User: A tryptophan on a strand stands out in this site on a viral homing endonuclease, one of a family of enzymes that cut DNA at specific sequences. What does a 90-residue minibinder set against it? Here are the two chains.
Target sequence: MNTEDEVWMPVPSKPGLMASSWGRVILPVREYKMPNGGVRRTRPRPTYGAKTKSSKTARHEYMGVCSLHFGNMKVHRMVCEAFHGPAPFAGAVVIHLDEDATNNRPSNLRWGTQKENLNMPGFIAYCKTRTGENSPVVKARKMKEQHGSA
Starting binder: MDEKFKEEYAEYYKDNKGGDEEDDEILYKILSRSLKVAVKRAKSPKELEEVGKFQKWFVEMMKFAGQLDKKVSKKLIKEAEEIIEKAKNQ

Backbone model:
């Protein structure tokens, strides 16, 4: 799928963490003590992360990684920051242009609002299949479509 | 990085010793290859100079995070400076 050469960029808010143009990340190398007294060392290993759902009923998946220091992280946010700069406002989310949350190439990502994310055509179609035309989401969507959408 | 950023994360990084020589070699290869790719993608001497300058900043950030030893960092910075010099001669 990826035919271009890979470029790596730092994630400025998380020093030592890197993200790539293929949507991969490398976590910082760290040593830590094991309960038995031994020492374990992480390695600089590129990863796409692991598929994660926000809930069992959620339509959307995301690629996640976990760091001892930084906690659980979403790969799309790290890649978006690395290649497109920091989130431009509080509450900004990452929008996948092809609506595939496992495709974290920076060319497929942009910062946007939660409203724009909920207005993506695939999500609207999904909501219609769950609750029908009278759902609050569908009604709000129809009203907003008169003013444009992202 | 500015001083507030360094102070905010100083505690996180003071005990982070980074990897061993093998890890440093892996990171060298990754960062050096990434620089070469970015050089190939540069469409003007101005972009090429920016690629080199950004790589230097990238290496300094990795040093701050304890992820690169001094010797590997000097090699990577030298590579980036050669790119900057080449860009200025175009």
């Amino acid at each position: 799928m990826n035919t271009e050469d890979e470029v790596w960029m730092p994630v400025p808010s998380k020093p030592g963490l890197m993200a790539s143009s293929w949507g991969r990340v490398i976590l910082p190398v760290r040593e830590y003590k094991m309960p038995n007294g031994g020492v374990r060392r992480t390695r600089p290993r590129p990863t796409y992360g692991a598929k994660t759902k926000s809930s069992k009923t959620a339509r959307h998946e995301y690629m996640g990684v976990c760091s001892l220091h930084f906690g659980n992280m979403k790969v799309h946010r790290m890649v978006c920051e690395a290649f497109h700069g920091p989130a431009p406002f509080a509450g900004a989310v990452v929008i996948h242009l092809d609506e595939d949350a496992t495709n974290n190439r920076p060319s497929n990502l942009r910062w946007g609002t939660q409203k724009e994310n909920l207005n993506m055509p695939g999500f609207i179609a999904y909501c219609k299949t769950r609750t029908g035309e009278n759902s609050p989401v569908v009604k709000a969507r129809k009203m907003k479509e008169q003013h444009g959408s992202a | 990085m500015d001083e507030k950023f360094k102070e905010e994360y100083a505690e996180y990084y003071k005990d982070n010793k980074g990897g061993d020589e093998e890890d440093d070699e892996i990171l060298y290869k990754i960062l050096s290859r990434s620089l070469k790719v970015a050089v190939k993608r540069a469409k003007s001497p101005k972009e090429l100079e920016e690629v080199g300058k950004f790589q230097k900043w990238f290496v300094e950030m990795m040093k701050f995070a304890g992820q690169l030893d001094k010797k590997v960092s000097k090699k990577l910075i030298k590579e980036a400076e050669e790119i900057i010099e080449k860009a200025k001669n175009q």

Advisor: That tryptophan is the target's Trp8. In the starting model, the binder's Ile30 and Phe58 rest against it, and Ser34's side chain hydrogen-bonds to its backbone. Target residues Met9, Pro10, Pro12 and Pro15 extend the greasy surface under binder helix 3, while target Arg43 forms salt bridges with Asp20 and Asp23 on binder helix 2. The structures and verdicts here come from computed interfaces, not from measured affinities. The starting design is the first reference, and only a variant predicted to be better replaces it.

User: Trial 1 is Y12N/S34V, on binder helices 1 and 2. Does it hurt or help binding?

Advisor: It hurts, by a large predicted margin, so the reference stays. Tyr12 hydrogen-bonded to target Arg30 and touched His69; Ser34 held Trp8's backbone. Neither new side chain is placed reliably. Valine's side chain cannot hydrogen-bond, which may be part of the loss, but the two changes are not separated.

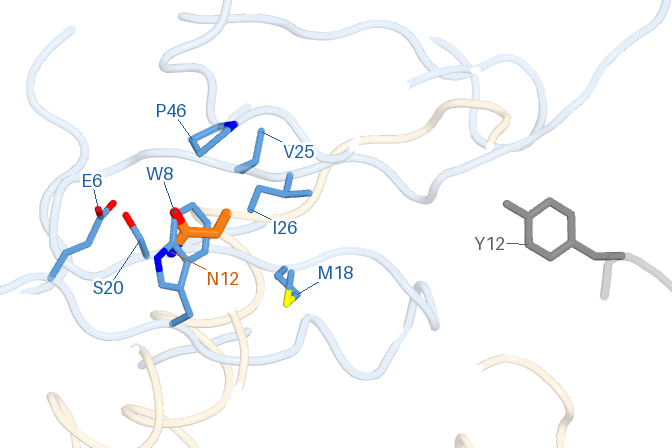
Y12N, with the old side chain in gray, the new one in orange and target residues including Glu6, Trp8 and Met18 in blue. Here and below, any dashes link polar atoms that lie close in one sampled model; the text follows the consensus of the predictions, so the two can differ.

User: I need a binder at least as good as the reference. Does trial 2, G19A/L27F, clear that bar? Residue 19 is in a loop and 27 on helix 2.

Advisor: No, it is predicted to fall far short, and the reference is kept. Gly19 made only slight contact with target Val29 and Arg41, while Leu27 lay against Pro44. The model settles on no dependable position for Ala19 or Phe27. Phenylalanine's extra bulk may be hard to fit beside Pro44, though the pairing leaves that open.

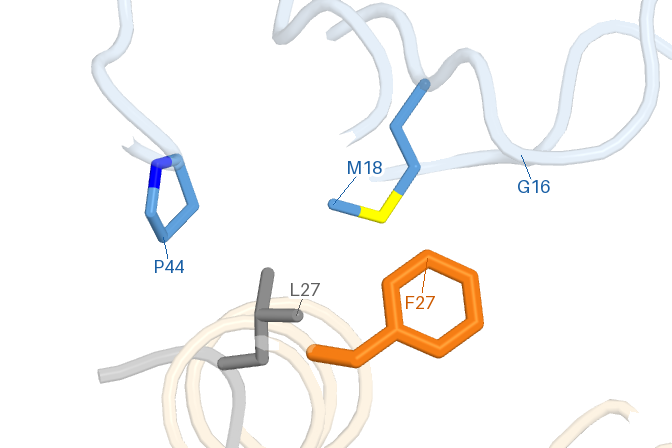
L27F, drawn with target residues Gly16, Met18 and Pro44.

User: Trial 3 is Y13F/M61P, in a loop and on helix 3. Does it favour or disfavour binding?

Advisor: It disfavours binding strongly in the prediction, and the reference is unchanged. Tyr13 had hydrogen-bonded to Pro15's backbone; Phe13 cannot, and instead touches target Gly16, Pro28 and Arg30. Met61 had covered Pro10, Pro12 and Pro15, and Pro61 holds none of them. Proline also tends to disrupt a helix, a likely contributor.

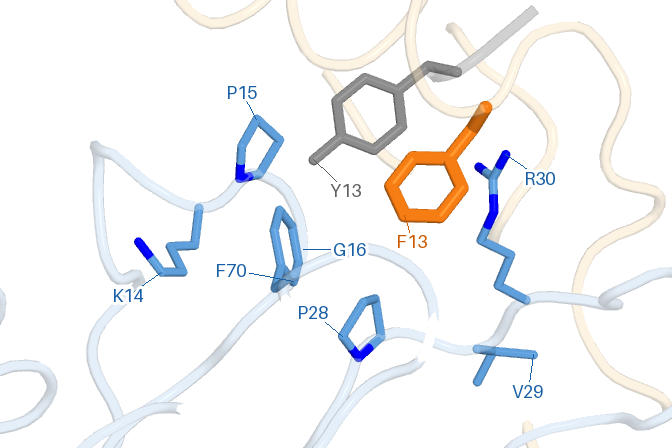
Y13F, with target residues Pro15, Gly16, Pro28 and Arg30 among those drawn.

User: Trial 4 is Y12E/K40R, on helices 1 and 2. Better binder, worse binder, or equivalent?

Advisor: Better binder, by prediction, so both substitutions carry forward into a new reference. Glu12 has no lasting contact of its own, and Arg40 keeps Lys40's salt bridge with target Asp5. The pose shifts: Asp20 now pairs with Arg41 and Glu22 with Arg43, while Phe5 leaves Pro15 and Gly18's backbone loses its hydrogen bond to Arg41. The added acid-base pairs may explain the gain, but neither substitution can claim it alone.

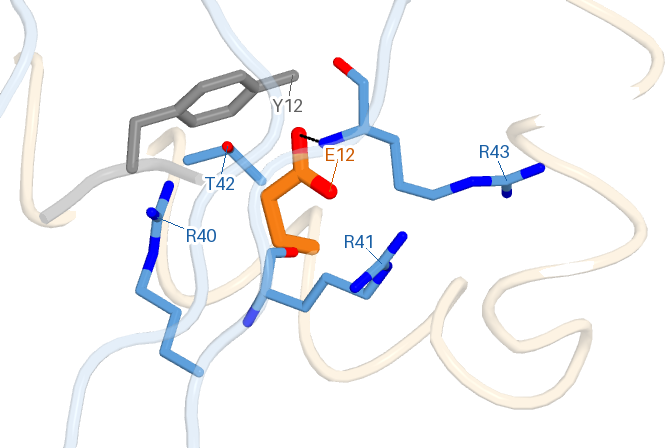
Y12E, with the old binder laid onto the new pose and target residues Arg40, Arg41, Thr42 and Arg43 drawn.

User: Trial 5 adds E8A/A65F to that reference, on helices 1 and 3. What is the effect on binding?

Advisor: Negative, and the predicted drop is large; the reference stands. Neither Glu8 nor Ala8 holds the target, and residue 65 touches Pro15 before and after. Elsewhere Tyr9 gains Pro15 and Tyr13 gains Arg30, but Asp20 loses its salt bridge with Arg41. That lost charge pairing is a plausible reason, though not a full account.

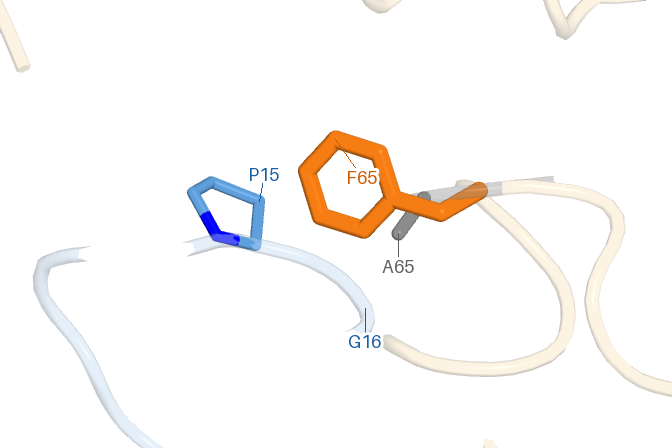
A65F, with target residues Pro15 and Gly16.

User: Trial 6 is E12H/I30R, on helices 1 and 2. Affinity-enhancing, affinity-reducing, or neutral?

Advisor: Affinity-reducing, strongly so in the prediction, and nothing carries forward. Residue 12 lacks a firm contact in either form. Ile30, however, sat against target Trp8 and Ile26, and Arg30 of the binder holds neither in a quite different pose. A charged side chain probably suits that greasy spot poorly, although E12H may share the blame.

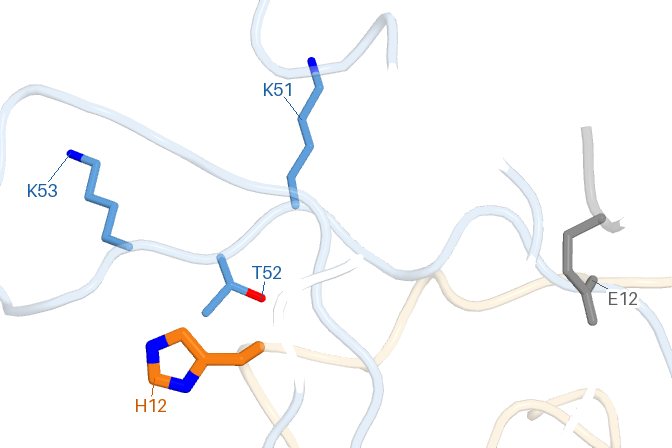
E12H, with the old binder laid onto the new pose and target residues Lys51, Thr52 and Lys53.

User: Trial 7 is D2K/Y9V, both on helix 1. Does it hurt or help?

Advisor: Neither: it is predicted to be about equal, and the reference is retained. Neither position has a steady target contact before or after. The pose shifts a little and Tyr13 picks up target Arg30, with no visible benefit. These positions probably lie outside the part of the interface that matters most.

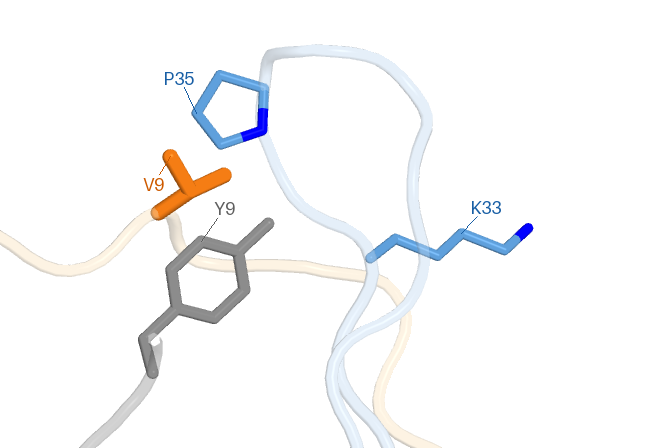
Y9V, with the old binder laid onto the new pose and target residues Lys33 and Pro35.

User: Does trial 8, F5Y/F58Y, on helices 1 and 3, at least match the reference?

Advisor: No, it falls far short in the prediction, and the reference is unchanged. Phe5 had only a light touch on target Cys66, which Tyr5 loses. Phe58 had covered Trp8, Met9, Pro10 and Met18. In a different pose, Tyr58 instead meets Pro10, Val11, Pro12, Lys14 and Pro15, and hydrogen-bonds to several backbone positions. Those new bonds apparently do not make up for leaving Trp8; the polar hydroxyl may be unwelcome there.

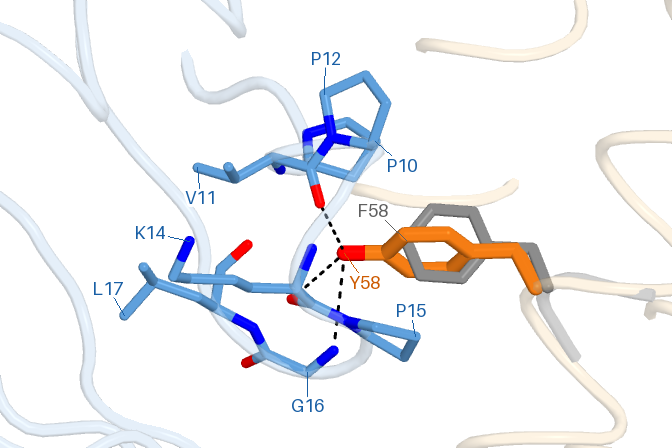
F58Y, with the old binder laid onto the new pose and target residues including Pro10, Val11, Lys14 and Leu17.

User: Trial 9 is F5K/A65L, at two positions already seen. Does it favour or disfavour binding?

Advisor: It does neither; the prediction is about level, and the reference stays. Lys5 drops the faint contact with Cys66, and Leu65 still touches Pro15. Phe58 loses Trp8, yet the verdict hardly moves, which the contacts do not explain.

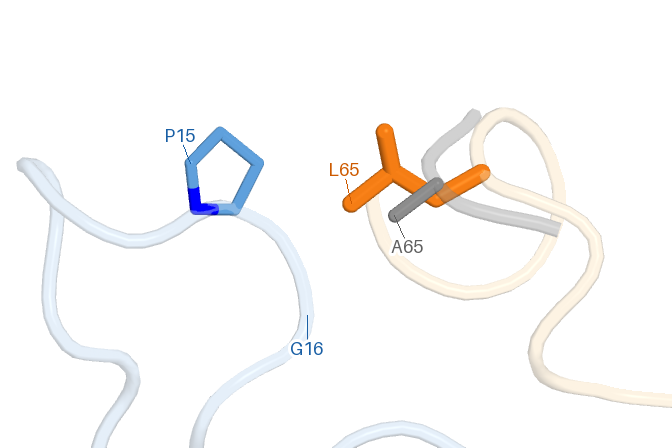
A65L, beside target residues Pro15 and Gly16.

User: Trial 10 is Y9K/F58M, on helices 1 and 3. Better, worse, or equivalent?

Advisor: Worse binder, by a wide predicted margin, and the reference holds. Tyr9 had no firm contact to lose, whereas Phe58 covered Trp8, Met9, Pro10 and Met18. The model cannot place Lys9 or Met58 with any assurance. Methionine is greasy but not aromatic, so the loss of the ring may matter.

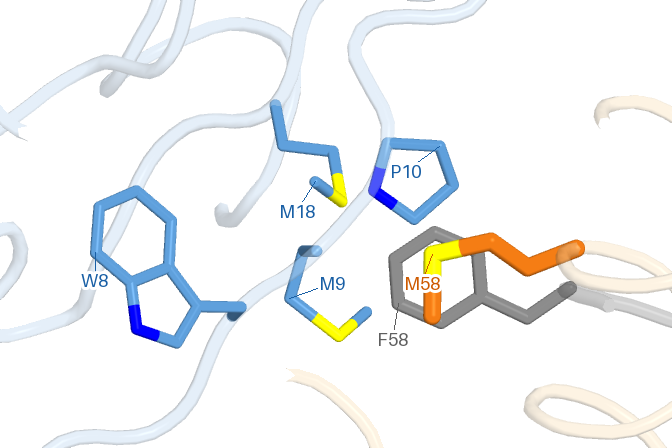
F58M, with target residues Trp8, Met9, Pro10 and Met18.

User: Trial 11 is I30K/F58M, on helices 2 and 3. What is the effect?

Advisor: Negative, again by a large predicted margin, with no change of reference. Both old side chains touched target Trp8, and Ile30 also touched Ile26. Neither replacement has a trustworthy position. Lysine's charge probably fits this greasy patch badly, as may the missing ring at 58, but the two effects are mixed.

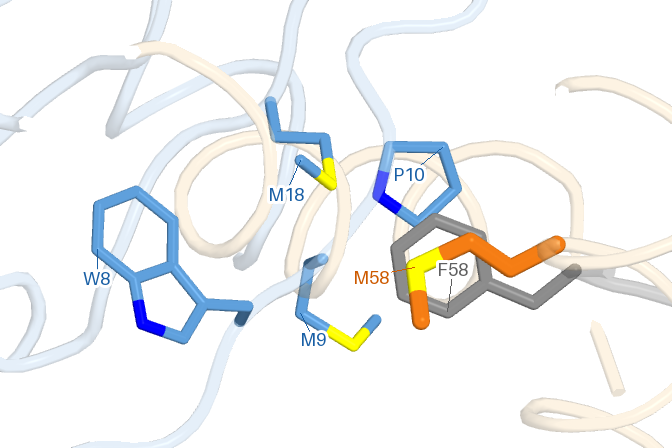
F58M in the I30K background, laid onto the earlier pose near target residues Trp8, Met9, Pro10 and Met18.

User: Trial 12 is E12Y/Q67Y, which restores the original Tyr12 on helix 1 and changes a loop residue. How would you classify it?

Advisor: Affinity-reducing, and strongly, in the prediction; the reference is kept. Glu12 had no steady contact. Gln67 touched target Pro28 and Val29, and its side chain hydrogen-bonded to Val29's backbone. Neither tyrosine is modelled dependably. Tyrosine's greater bulk at 67 may disturb that fit, but the pair leaves the cause unsettled.

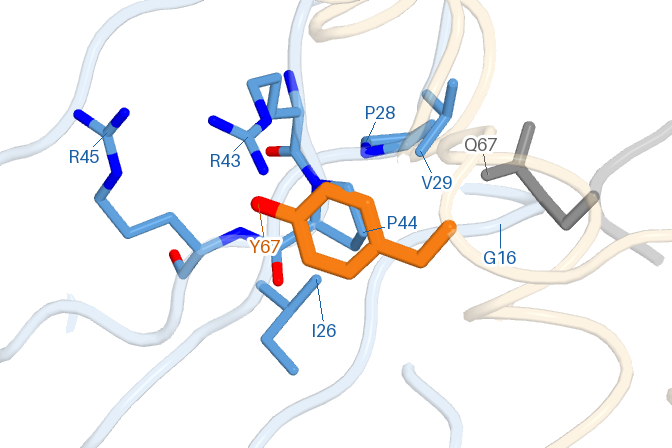
Q67Y, laid onto the earlier pose with target residues including Pro28, Val29, Arg43 and Pro44.

User: Trial 13 is E12Y/K63Y, on helices 1 and 3. Does it hurt or help?

Advisor: It hurts, plainly though not drastically, according to the prediction, so the reference remains. Tyr12 gains target His69 and Tyr9 gains Pro15, while residue 63 is free of the target either way. Losing Glu12's negative charge near a basic target may cost more than those contacts return, but K63Y came along too.

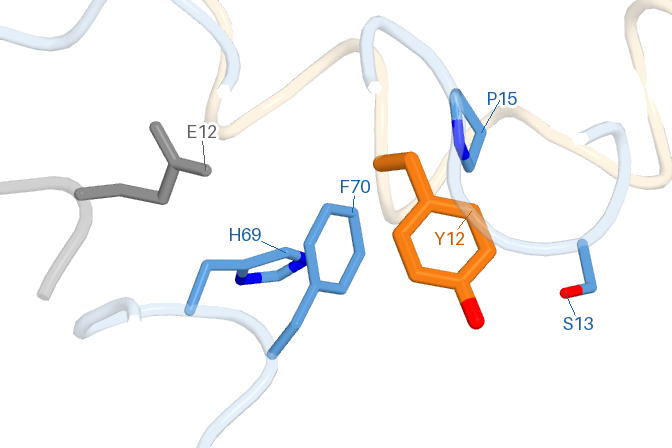
E12Y, with the old binder laid onto the new pose and target residues Ser13, Pro15, His69 and Phe70.

User: Does trial 14, N16F/K86E, clear the bar? Residue 16 is in a loop and 86 on helix 4.

Advisor: No, it falls short by a plain predicted margin, and the reference is unchanged. Asn16 only grazed target Arg41; Phe16 meets Pro28, Arg30, His69 and Phe70. Residue 86 stays clear of the target. Asp15 and Lys17 gain contacts with Glu31, but Asp20 loses its salt bridge with Arg41, which may outweigh them.

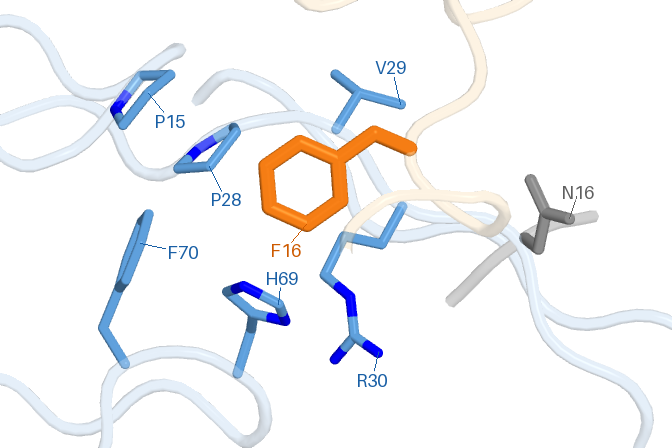
N16F, with the old binder laid onto the new pose and target residues including Pro28, Arg30, His69 and Phe70.

User: Trial 15 is V37K/F54W, on helices 2 and 3. Does it favour or disfavour binding?

Advisor: It disfavours binding, with a large predicted loss, and the reference stays. Val37 lay against target Asp5 and Val7, and Phe54 against Met9 and Pro10. Neither replacement is placed convincingly. Tryptophan's larger size could be hard to accommodate, and lysine gives up a greasy contact with Val7; the trial cannot rank these.

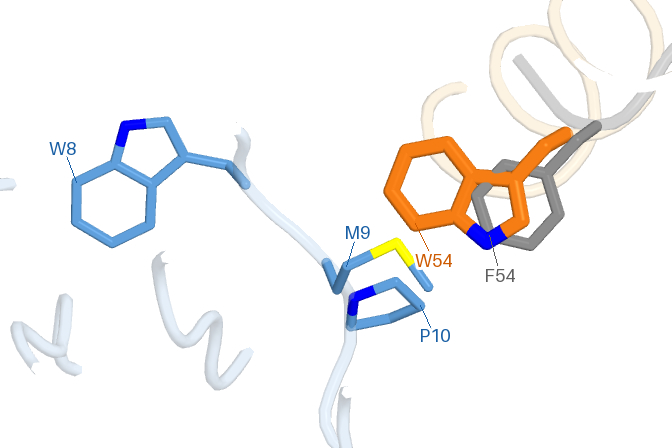
F54W, laid onto the earlier pose with target residues Trp8, Met9 and Pro10.

User: Trial 16 is D20E/Q67F, on helix 2 and in a loop. Better, worse, or equivalent?

Advisor: Worse binder, by far, in the prediction; nothing is carried forward. Glu20 keeps the salt bridge with target Arg41 but comes close to Glu31, a like charge. Phe67 spreads over Pro15, Gly16, Pro28 and Arg30, without Gln67's hydrogen bond to Val29. Meanwhile Phe58 leaves Trp8, Met62 leaves Gly16 and Ala65 leaves Pro15. The repulsion and the lost hydrogen bond are both plausible causes.

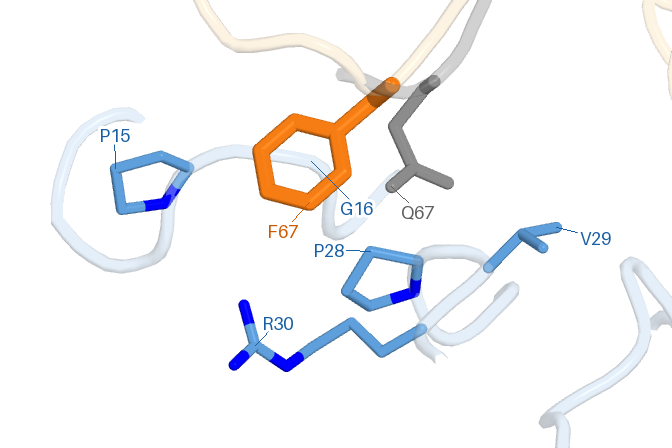
Q67F, with target residues Pro15, Gly16, Pro28, Val29 and Arg30.

User: Trial 17 is F5V/A38L, on helices 1 and 2. What is the effect?

Advisor: Positive: it is predicted to be better, so both substitutions join the reference. Val5 gives up only the slight contact with target Cys66. Leu38 reaches Val7, which Ala38 did not, as the pose shifts. The added greasy contact is a reasonable explanation, though F5V was not tested apart from it.

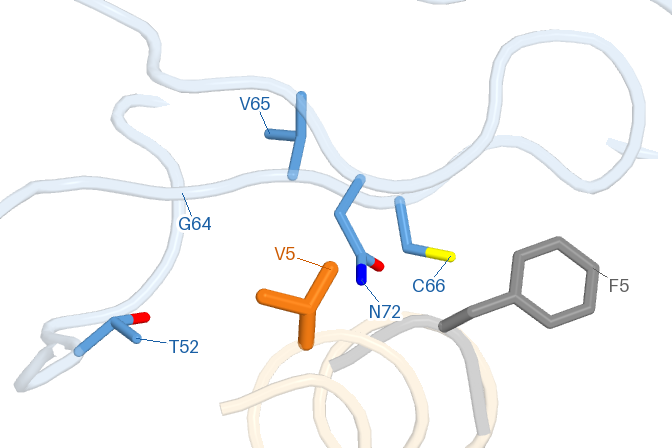
F5V, with the old binder laid onto the new pose and target residues including Thr52, Val65, Cys66 and Asn72.

User: Trial 18 takes that new reference and adds N16T/A65W, in a loop and on helix 3. How would you classify it?

Advisor: Neutral, by prediction, and the reference does not change. Thr16 makes the same sort of glancing contact as Asn16, now with target Val29 as well as Arg41. Trp65 still touches Pro15. The main contacts survive a small shift in pose, which fits the level result.

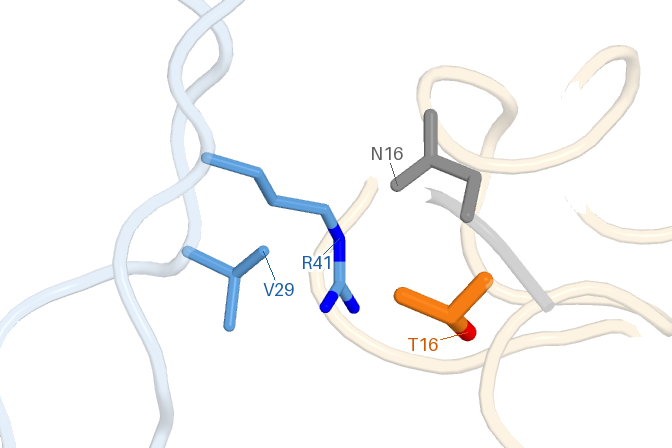
N16T, with the old binder laid onto the new pose and target residues Val29 and Arg41.

User: Trial 19 is M1F/M62Q, at the binder's start and on helix 3. Does it hurt or help?

Advisor: It hurts, with a large predicted loss, and the reference stands. Residue 1 has no firm contact in either form. Met62 had covered target Gly16 and Met18, and Gln62 holds neither. Asp23 trades Arg41 for Arg45, and Phe58 leaves Trp8 and Met9, despite new contacts from Phe54 and Trp57. Glutamine's polarity probably suits this greasy patch poorly.

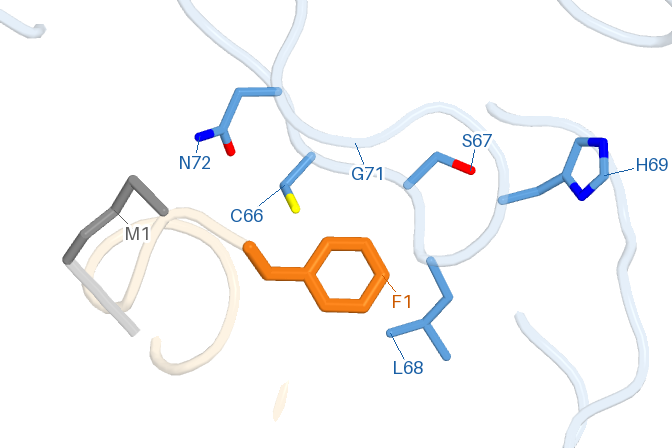
M1F, with the old binder laid onto the new pose and target residues including Cys66, Leu68, His69 and Asn72.

User: Which design comes out on top, then?

Advisor: The one from trial 17, which carries Y12E/K40R and F5V/A38L and is predicted to be far better than the start.
Best design: MDEKVKEEYAEEYKDNKGGDEEDDEILYKILSRSLKVLVRRAKSPKELEEVGKFQKWFVEMMKFAGQLDKKVSKKLIKEAEEIIEKAKNQ

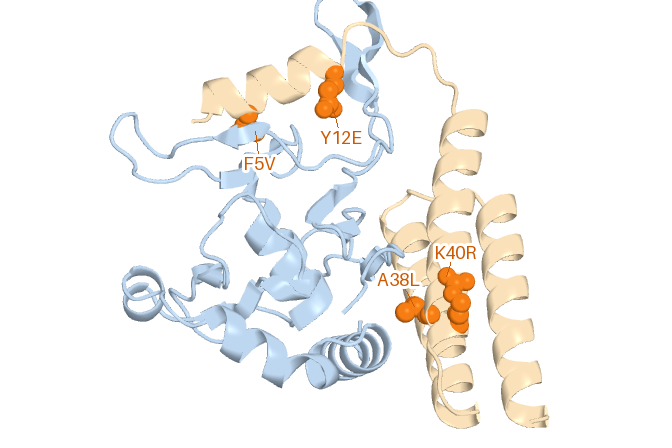
The whole complex, with the target in pale blue, the binder in pale orange and the side chains that differ from the start as orange spheres.

User: So what does this target want from a binder?

Advisor: The predictions favor a greasy core facing Trp8, Met9, Pro10 and Met18. Phe58 looks central: tyrosine and methionine both coincide with large losses, always alongside another change. Ile30 is best kept uncharged, since arginine and lysine fare badly there. Phe54, Met61 and Met62 also favor their present side chains over the replacements tried, and proline is best avoided within helix 3.

Around that core, the predictions favor acids at 20, 22 and 23 to meet target Arg41 and Arg43, and a base at 40 to meet Asp5. Asp20 seems preferable to glutamate, though that test included Q67F. Ser34 and Gln67 are worth keeping for their hydrogen bonds to the backbones of Trp8 and Val29. Leucine at 38 adds a contact with Val7, and Val37 is better not swapped for lysine.

At 12, glutamate looks better than tyrosine despite touching nothing firmly. Position 65 accepts leucine or tryptophan, while its phenylalanine result is clouded by E8A. Position 5 tolerates lysine or valine. Above all, avoid judging a substitution by new contacts alone: Tyr58, Phe16 and Phe67 all gain some, yet their variants are predicted to bind less well.